# Recognition of a DnaA N-terminal domain by an antibody Fv

A proline, set where a short loop runs into a helix, was the landmark of this site. It belonged to a DnaA N-terminal domain-containing protein from Bacteria candidate phyla, and the binder was an antibody Fv. All structures and effects on binding described here were computed, not measured.

Target sequence: MNSEELWQAVLAQLQLSLSPASFTTWFKNTKISSLEKNTAIISVPNSFVKEWLEQKYTKTILKILHSLNEDIKEIRYEIKSVKKEEKSRETLLF

Starting Fv: VH: EVQLQQSGTVLARPGASVKMSCEASGYSLYGLPIHWLKKRPGQGLEWIGTINLGFGTTSYNQRFKGKAKLTAVTSTSTAYMELSSLTNEDSAVYYCTRLRVYLGDEDDLDYWGQGTTLTVSS VL: DIQMTQTTSSLSASLGDRVTISCRASQDISDDLTWYQQKPDGTVKLLIYYADNLESGVPSRFSGSGSGTDYSLTISNLEQEDVANYFCQQTLENPLTFGGGTKLEIK

Modelled complex:
Amino acid sequence: MNSEELWQAVLAQLQLSLSPASFTTWFKNTKISSLEKNTAIISVPNSFVKEWLEQKYTKTILKILHSLNEDIKEIRYEIKSVKKEEKSRETLLF
Amino acid sequence: EVQLQQSGTVLARPGASVKMSCEASGYSLYGLPIHWLKKRPGQGLEWIGTINLGFGTTSYNQRFKGKAKLTAVTSTSTAYMELSSLTNEDSAVYYCTRLRVYLGDEDDLDYWGQGTTLTVSS
Amino acid sequence: DIQMTQTTSSLSASLGDRVTISCRASQDISDDLTWYQQKPDGTVKLLIYYADNLESGVPSRFSGSGSGTDYSLTISNLEQEDVANYFCQQTLENPLTFGGGTKLEIK
């Protein structure tokens, strides 16, 4: 499975266990940016999302990724600008 | 191109069970949450539950626990819903859907099956 | 459970009219509100997400508004192709719940 397929699987699985609003809040503009050796690098939109995912979802995300690719043993987060010229893009405020 | 193809019209008697299907094409199995919805005349849609087609994980509306059972067969990319102990209140059109949740700039779409009509009569 | 109410079940209007369809939640849903269009052939399309964001490819004559418990879909300059059933959905929490729909017809 490529990185896009892996991340869609994580999102689809998390969607079943979270309220719709929480799911959107924390996983908007997230993706796997690279798969390096045994590590998945997850791109997140800002430091609030990074800290929250690290604290609350790291174990869950890793369990899902590892079930689909046994080589994935670790996840790391990076903050990236995901800005595009797009209609009605909304920045969520907490 | 993604399609959700549902099984045909069902006629059943009270107390029976029925099993209807939703076959997905054009999708990765593990990225596909399938929602099941009930539509009765004069009422809004009711969410029955959701199944992840690849993992088989389910989430149910409490109102439908014991009434509906969601399963999946990954080799055929098919989700199933079984309705048990049928009554007239189960007469409805049932949809399988993939509902979009906005998560960014990705061009993701809603997909709806054509619906399966169930008629329960004595 | 959050109940979604559309008190108007059907609506007739003339071409070129401006119509407003209302949806009320039984509790504050913090703009977690989606509008759908169901055409007579059964096809369903998402129109508006997060109360007022227009989905890509949807004509700009559609707009969403509201907050808290009260939300509206407005269709300006009504066209024949707008004959459809319009329903709302809350996306705040499970179970997902939907309005009963408002059928729009052209006089």

Residues are numbered sequentially along each chain, without an antibody numbering scheme. Initially, the light chain's third loop met that proline, target P20, and its neighbour A21. The heavy chain covered target A9, A12, Q13, L16 and L68, with its third loop reaching F23, K28 and N29. Each candidate was compared with the working design, the best found up to that point.

## Candidate 1

Heavy-chain N52L came with light-chain D32Y and T91A. N52 had hydrogen-bonded to target Q13, D32 had grazed A21, and T91 had bonded to A21 backbone to backbone. Predicted affinity decreased following these swaps.

In a shifted pose, L52 lay against target A12, Q13 and L16, and Y32 against A21. Both hydrogen bonds were gone, and heavy-chain Y30 had left target L68, losses that may have outweighed the added packing.

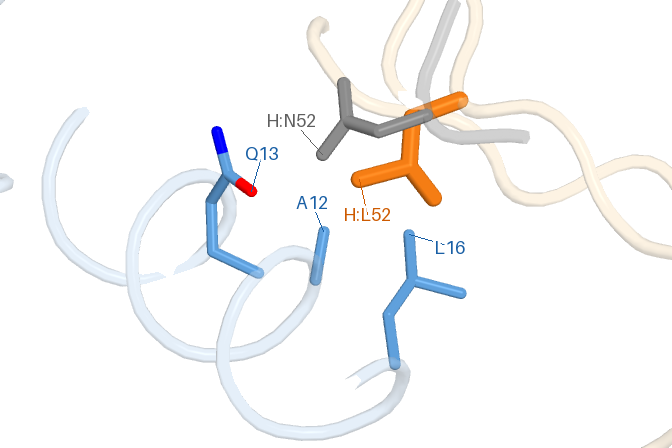
Heavy-chain N52L beside target A12, Q13 and L16, with the old side chain gray, the new one orange and target residues blue. Each close-up shows one of several predicted models, with close polar atoms joined by dashes; the description keeps to bonds found in a majority of the models.

## Candidate 2

Heavy-chain T58K and Y102G were joined by light-chain Y50Q. Y102 had rested against target K28, while T58 and Y50 had only brushed target L16 and L92, respectively. The variant was predicted to bind far less tightly than the working design.

No reliable arrangement of the complex emerged. Exchanging a ring for glycine removes packing surface and loosens a loop, but any of the swaps could have been responsible.

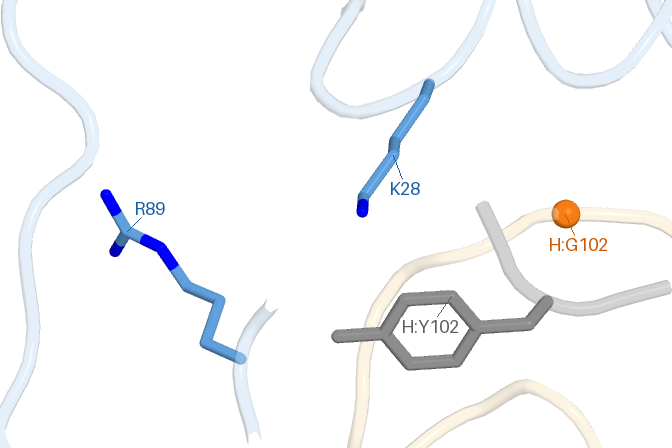
Heavy-chain Y102G, laid onto the earlier pose, near target K28 and R89.

## Candidate 3

This candidate combined heavy-chain Y30V and T57S with light-chain L96I. Y30 had covered target A9 and L68, T57 had bonded to Q13 and touched L16, and L96 had met P20. With these swaps, the target was expected to be held far more weakly.

The binder could not be placed with confidence. Valine's shorter reach was one possible cause, inseparable here from the other changes.

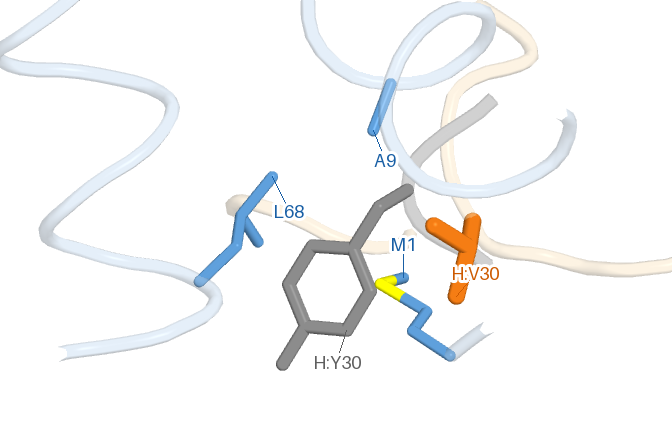
Heavy-chain Y30V with target M1, A9 and L68.

## Candidate 4

Heavy-chain P33A accompanied light-chain D32Y and N94Y. P33 had sat against target A12, whereas D32 had only skimmed A21, and N94 had skimmed L18 and P20. The resulting Fv was predicted to be a tighter binder, and it became the working design.

Light-chain Y94 lay over target S19 and P20 and hydrogen-bonded to the Q15 backbone. Y32 covered A21 and bonded to T25, while heavy-chain A33 made only light contact. The tyrosines plausibly helped by pairing a broad ring with a polar tip, although no swap was isolated.

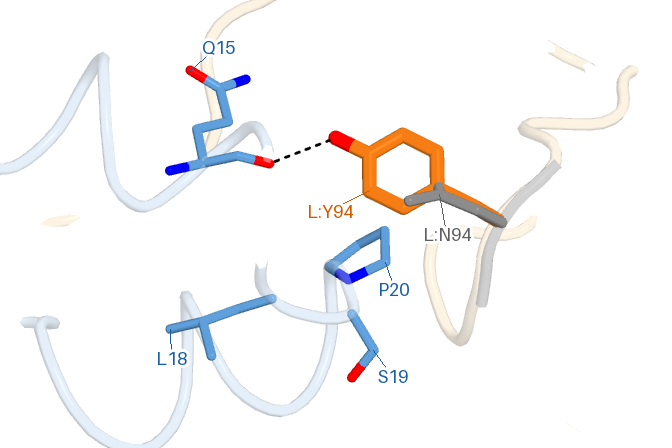
Light-chain N94Y with target Q15, L18, S19 and P20.

## Candidate 5

Heavy-chain H35V was paired with light-chain Y32M. In the working design, H35 had hydrogen-bonded to target Q15, and Y32 had engaged A21 and T25. With both swaps installed, the binder was modelled as far inferior.

Its position on the target was unresolved. Neither new side chain could reproduce its predecessor's hydrogen bond, so either loss may have mattered.

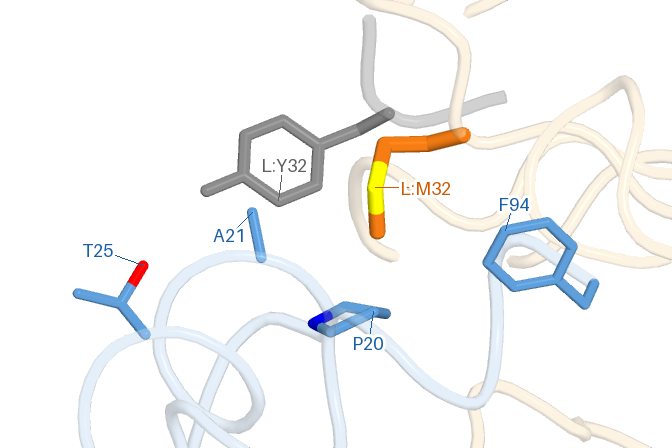
Light-chain Y32M with target P20, A21, T25 and F94.

## Candidate 6

Light-chain Y94D alone replaced the ring that had covered target S19 and P20 and bonded to the Q15 backbone. Computed affinity fell sharply.

No dependable complex was found. Aspartate is short and charged, so it probably could neither cover the proline nor reach the backbone partner.

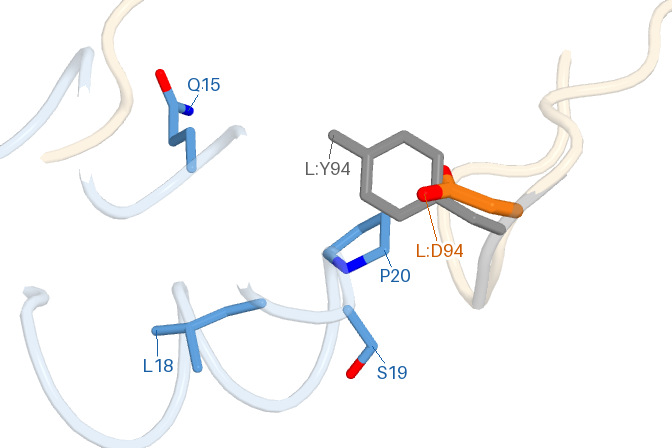
Light-chain Y94D with target Q15, L18, S19 and P20.

## Candidate 7

Heavy-chain Y30D and light-chain Y94M each replaced a tyrosine. Y30 had lain against target M1, A9 and L68, and Y94 against S19 and P20, with its bond to Q15. This complex was predicted to be much less tight than the working design's.

The binding mode was uncertain. Aspartate would bring charge to a nonpolar patch, and methionine lacks both ring and hydroxyl, so both swaps were suspect.

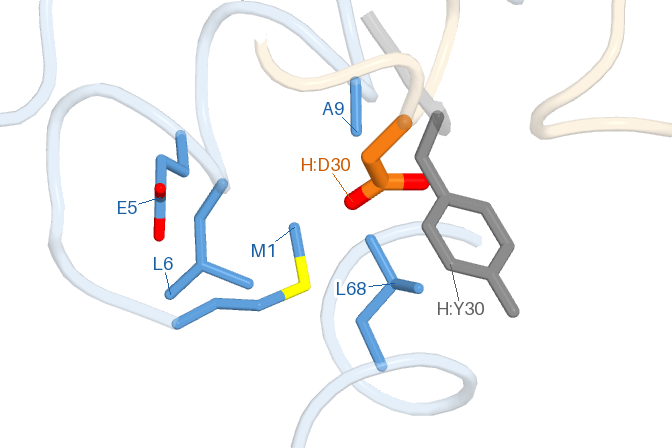
Heavy-chain Y30D, laid onto the earlier pose, near target M1, E5, A9 and L68.

## Candidate 8

Heavy-chain L32Y and N52L came with light-chain T91N. L32 had grazed target A12, N52 had bonded to Q13, and T91 to the A21 backbone. Adopting them was expected to weaken the hold on the target.

Heavy-chain Y32 still only grazed A12, and light-chain N91 kept the backbone bond. L52 again exchanged a hydrogen bond for packing against A12, Q13 and L16. Heavy-chain F55 gained contact with A9, while T57 lost its packing against Q13. Both candidates carrying N52L had fared worse, suggesting, without isolating the effect, that target Q13 preferred a polar partner here.

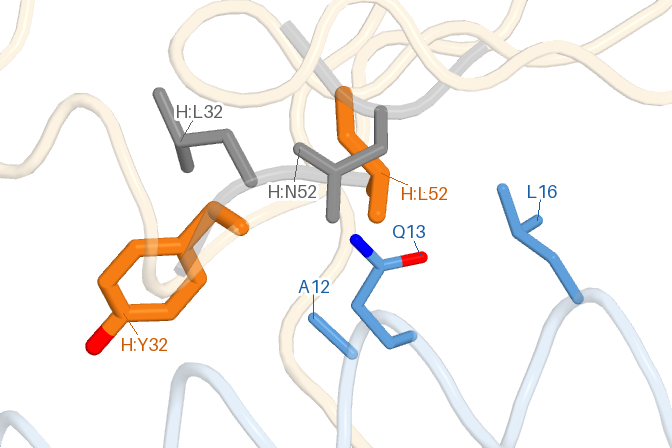
Heavy-chain N52L and L32Y with target A12, Q13 and L16.

## Candidate 9

Heavy-chain F55Y added a hydroxyl to a ring that had nestled against target Q13, I64 and L68. The result was predicted to be a far looser binder.

No trustworthy pose remained. A hydroxyl pushed toward isoleucine and leucine may have found neither room nor a partner to replace its water.

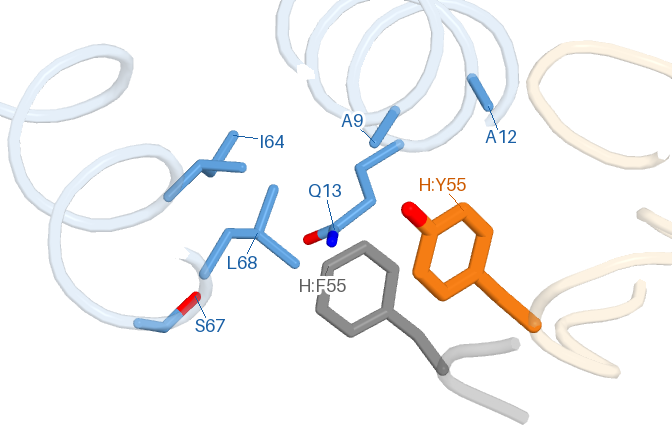
Heavy-chain F55Y with target A9, Q13, I64, S67 and L68.

## Candidate 10

Heavy-chain T57G and E106P were combined with light-chain T91L. T57 had bonded to target Q13 and touched Q13 and L16, E106 had lacked a steady contact, and T91 had bonded to the A21 backbone. So equipped, the binder was computed to be inferior.

Light-chain L91 kept its backbone bond and reached target P20, but heavy-chain G57 gave up the Q13 bond. That loss could have been decisive, or P106, which made no lasting contact, could have altered its loop.

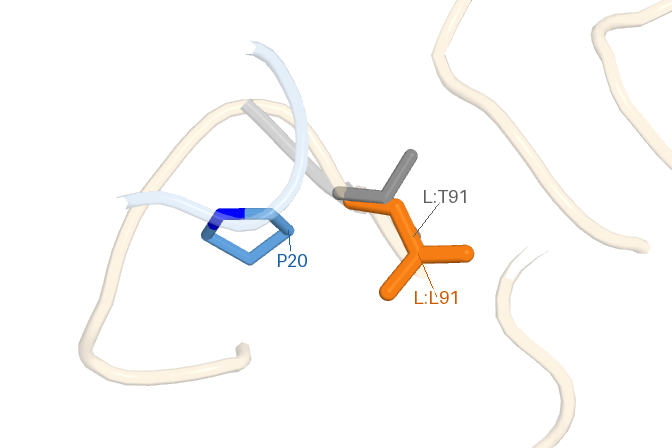
Light-chain T91L beside target P20.

## Candidate 11

Heavy-chain L103F and G104Q accompanied light-chain Y32I. L103 had touched target K28 and bonded to the N29 backbone, G104 had skimmed N29, and Y32 had engaged A21 and T25. Predicted affinity declined relative to the working design.

Q104 met target L11 and K28 and bonded to the backbone of F27, K28 and T30, while heavy-chain Y102 gained contact with Q15. However, F103 and I32 kept only glancing contacts, without the N29 and T25 bonds. The new interactions apparently did not repay those surrendered.

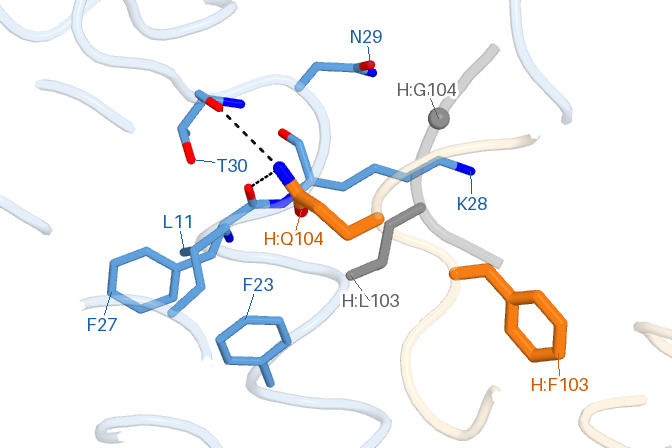
Heavy-chain G104Q and L103F, with the old binder laid onto the new pose, near target L11, F27, K28, N29 and T30.

## Candidate 12

Heavy-chain Y30V, now on its own, shortened the side chain that had spanned target M1, A9 and L68. The variant was modelled as binding far less tightly.

Valine scarcely reached A9 and L68. Being nonpolar was evidently insufficient, and the patch seemed to need a large side chain. This swap might also have accounted for candidate 3.

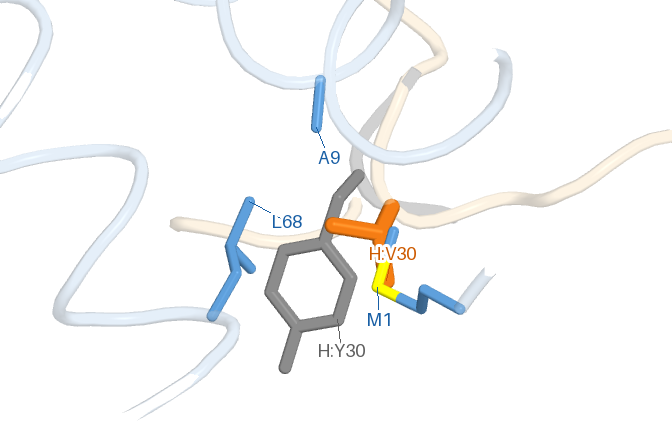
Heavy-chain Y30V with target M1, A9 and L68.

## Candidate 13

Heavy-chain T57S was paired with light-chain T91L. T57 had bonded to target Q13 and pressed against Q13 and L16, while T91 had bonded to the A21 backbone. With these swaps, the target was predicted to be held more tightly, and both entered the working design.

The pose shifted. S57 shed the packing but kept the Q13 bond, and L91 added contact with P20 while keeping its backbone bond. Comparison with candidate 10 suggested that the leucine was useful when a hydroxyl remained at heavy-chain 57, although that candidate had also carried E106P.

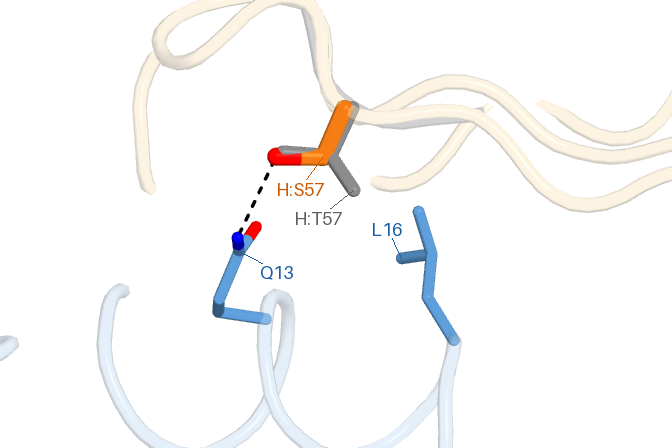
Heavy-chain T57S with target Q13 and L16.

## Candidate 14

Heavy-chain L32K came with light-chain L92V. L32 had brushed target A12, and L92 had bonded to the A21 backbone. The resulting Fv was expected to be a looser binder than the working design.

V92 preserved the bond, and K32 merely brushed target Q8 and A12. The likely cost lay in a shift of pose: heavy-chain H35 lost its bond to Q15, V101 its contact with Q15, and N52 its contact with L16. Which swap caused the movement was unclear.

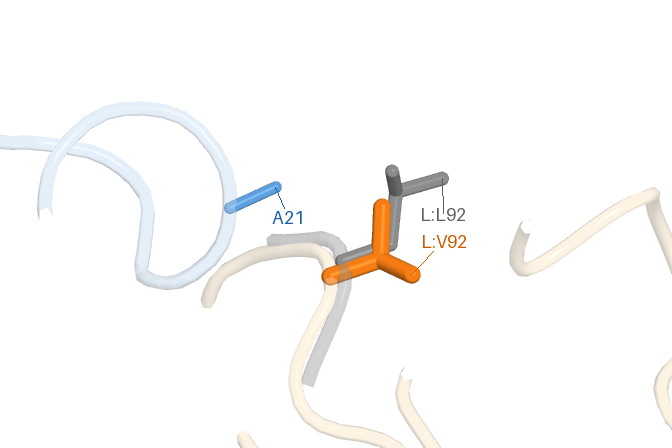
Light-chain L92V beside target A21.

## Candidate 15

Heavy-chain F55S and light-chain Y32A replaced rings that had engaged target Q13, I64 and L68, and target A21 and T25, respectively. With both installed, the binder was predicted to be greatly inferior.

S55 bonded to Q13, but A32 made no stable contact. The pose moved, separating heavy-chain Y30 from target L68 and breaking the bond between light-chain L91 and A21. A new hydrogen bond was probably poor compensation for so much lost aromatic surface.

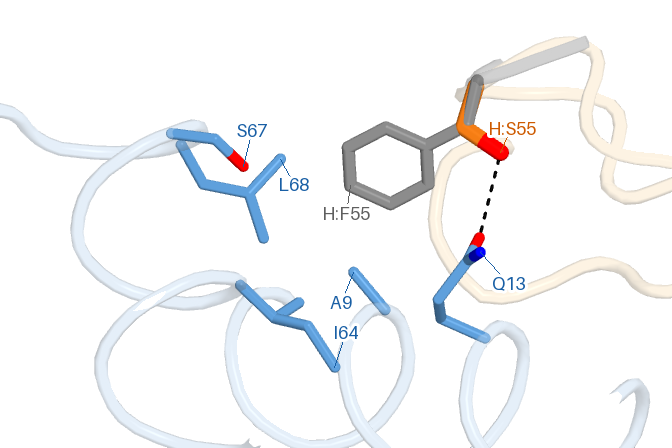
Heavy-chain F55S with target A9, Q13, I64, S67 and L68.

## Candidate 16

Heavy-chain S28N alone changed a residue that had only grazed target M1. Computed affinity increased, and the swap joined the working design.

N28 lay against target E5 and hydrogen-bonded to its backbone, while neighbouring heavy-chain Y27 gained packing against Q8. The longer amide side chain appeared to extend the interface along the target's first helix.

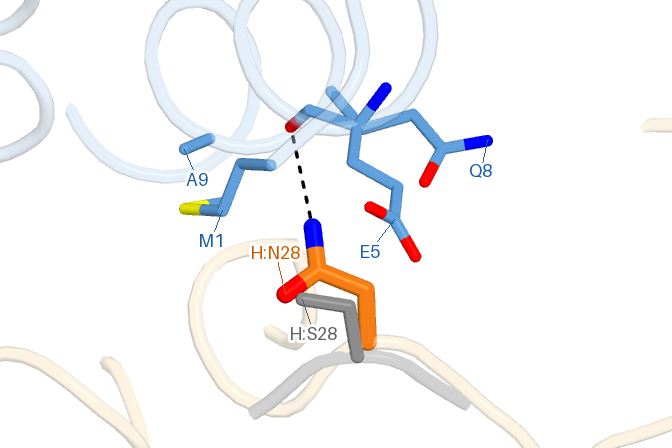
Heavy-chain S28N with target M1, E5, Q8 and A9.

## Candidate 17

Heavy-chain Y27F removed the hydroxyl from a residue that had touched and hydrogen-bonded to target Q8. The variant was predicted to bind about as tightly as the working design, which was retained.

F27 made no persistent contact. The Q8 interaction therefore seemed to contribute little, perhaps because water could serve that glutamine equally well.

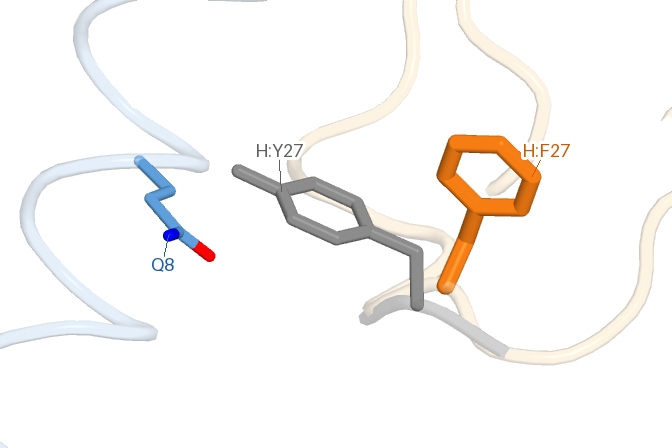
Heavy-chain Y27F beside target Q8.

## The resulting design

Candidate 16 was the best overall, with a confidently modelled interface and predicted binding far better than at the start. It carried heavy-chain S28N, P33A and T57S, and light-chain D32Y, T91L and N94Y.

Final Fv: VH: EVQLQQSGTVLARPGASVKMSCEASGYNLYGLAIHWLKKRPGQGLEWIGTINLGFGSTSYNQRFKGKAKLTAVTSTSTAYMELSSLTNEDSAVYYCTRLRVYLGDEDDLDYWGQGTTLTVSS VL: DIQMTQTTSSLSASLGDRVTISCRASQDISDYLTWYQQKPDGTVKLLIYYADNLESGVPSRFSGSGSGTDYSLTISNLEQEDVANYFCQQLLEYPLTFGGGTKLEIK

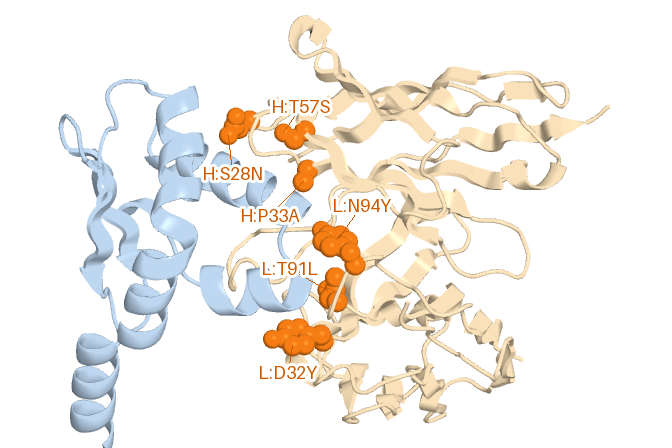
The whole final complex, with the target pale blue, the binder pale orange and side chains that differ from the start as orange spheres.

## What the target asked of a binder

The predictions favored large rings on the nonpolar patch around target L68: tyrosine at heavy-chain 30 and phenylalanine at heavy-chain 55. Around target P20 and A21, they favored tyrosines at light-chain 94 and 32, leucine at light-chain 91, and intact backbone bonds from light-chain 91 and 92.

Small polar side chains suited the target's first helix, with heavy-chain N52 and S57 bonding to Q13, and N28 to the E5 backbone. Heavy-chain V101, Y102 and L103 completed the interface over target P20, F23 and T24, while heavy-chain 27 accepted either tyrosine or phenylalanine.

The clearest swaps to avoid, each tested alone, were heavy-chain Y30V and F55Y and light-chain Y94D. On the weaker evidence of combined swaps, the predictions also disfavored removing light-chain Y32's ring or giving up hydrogen bonds to target Q13.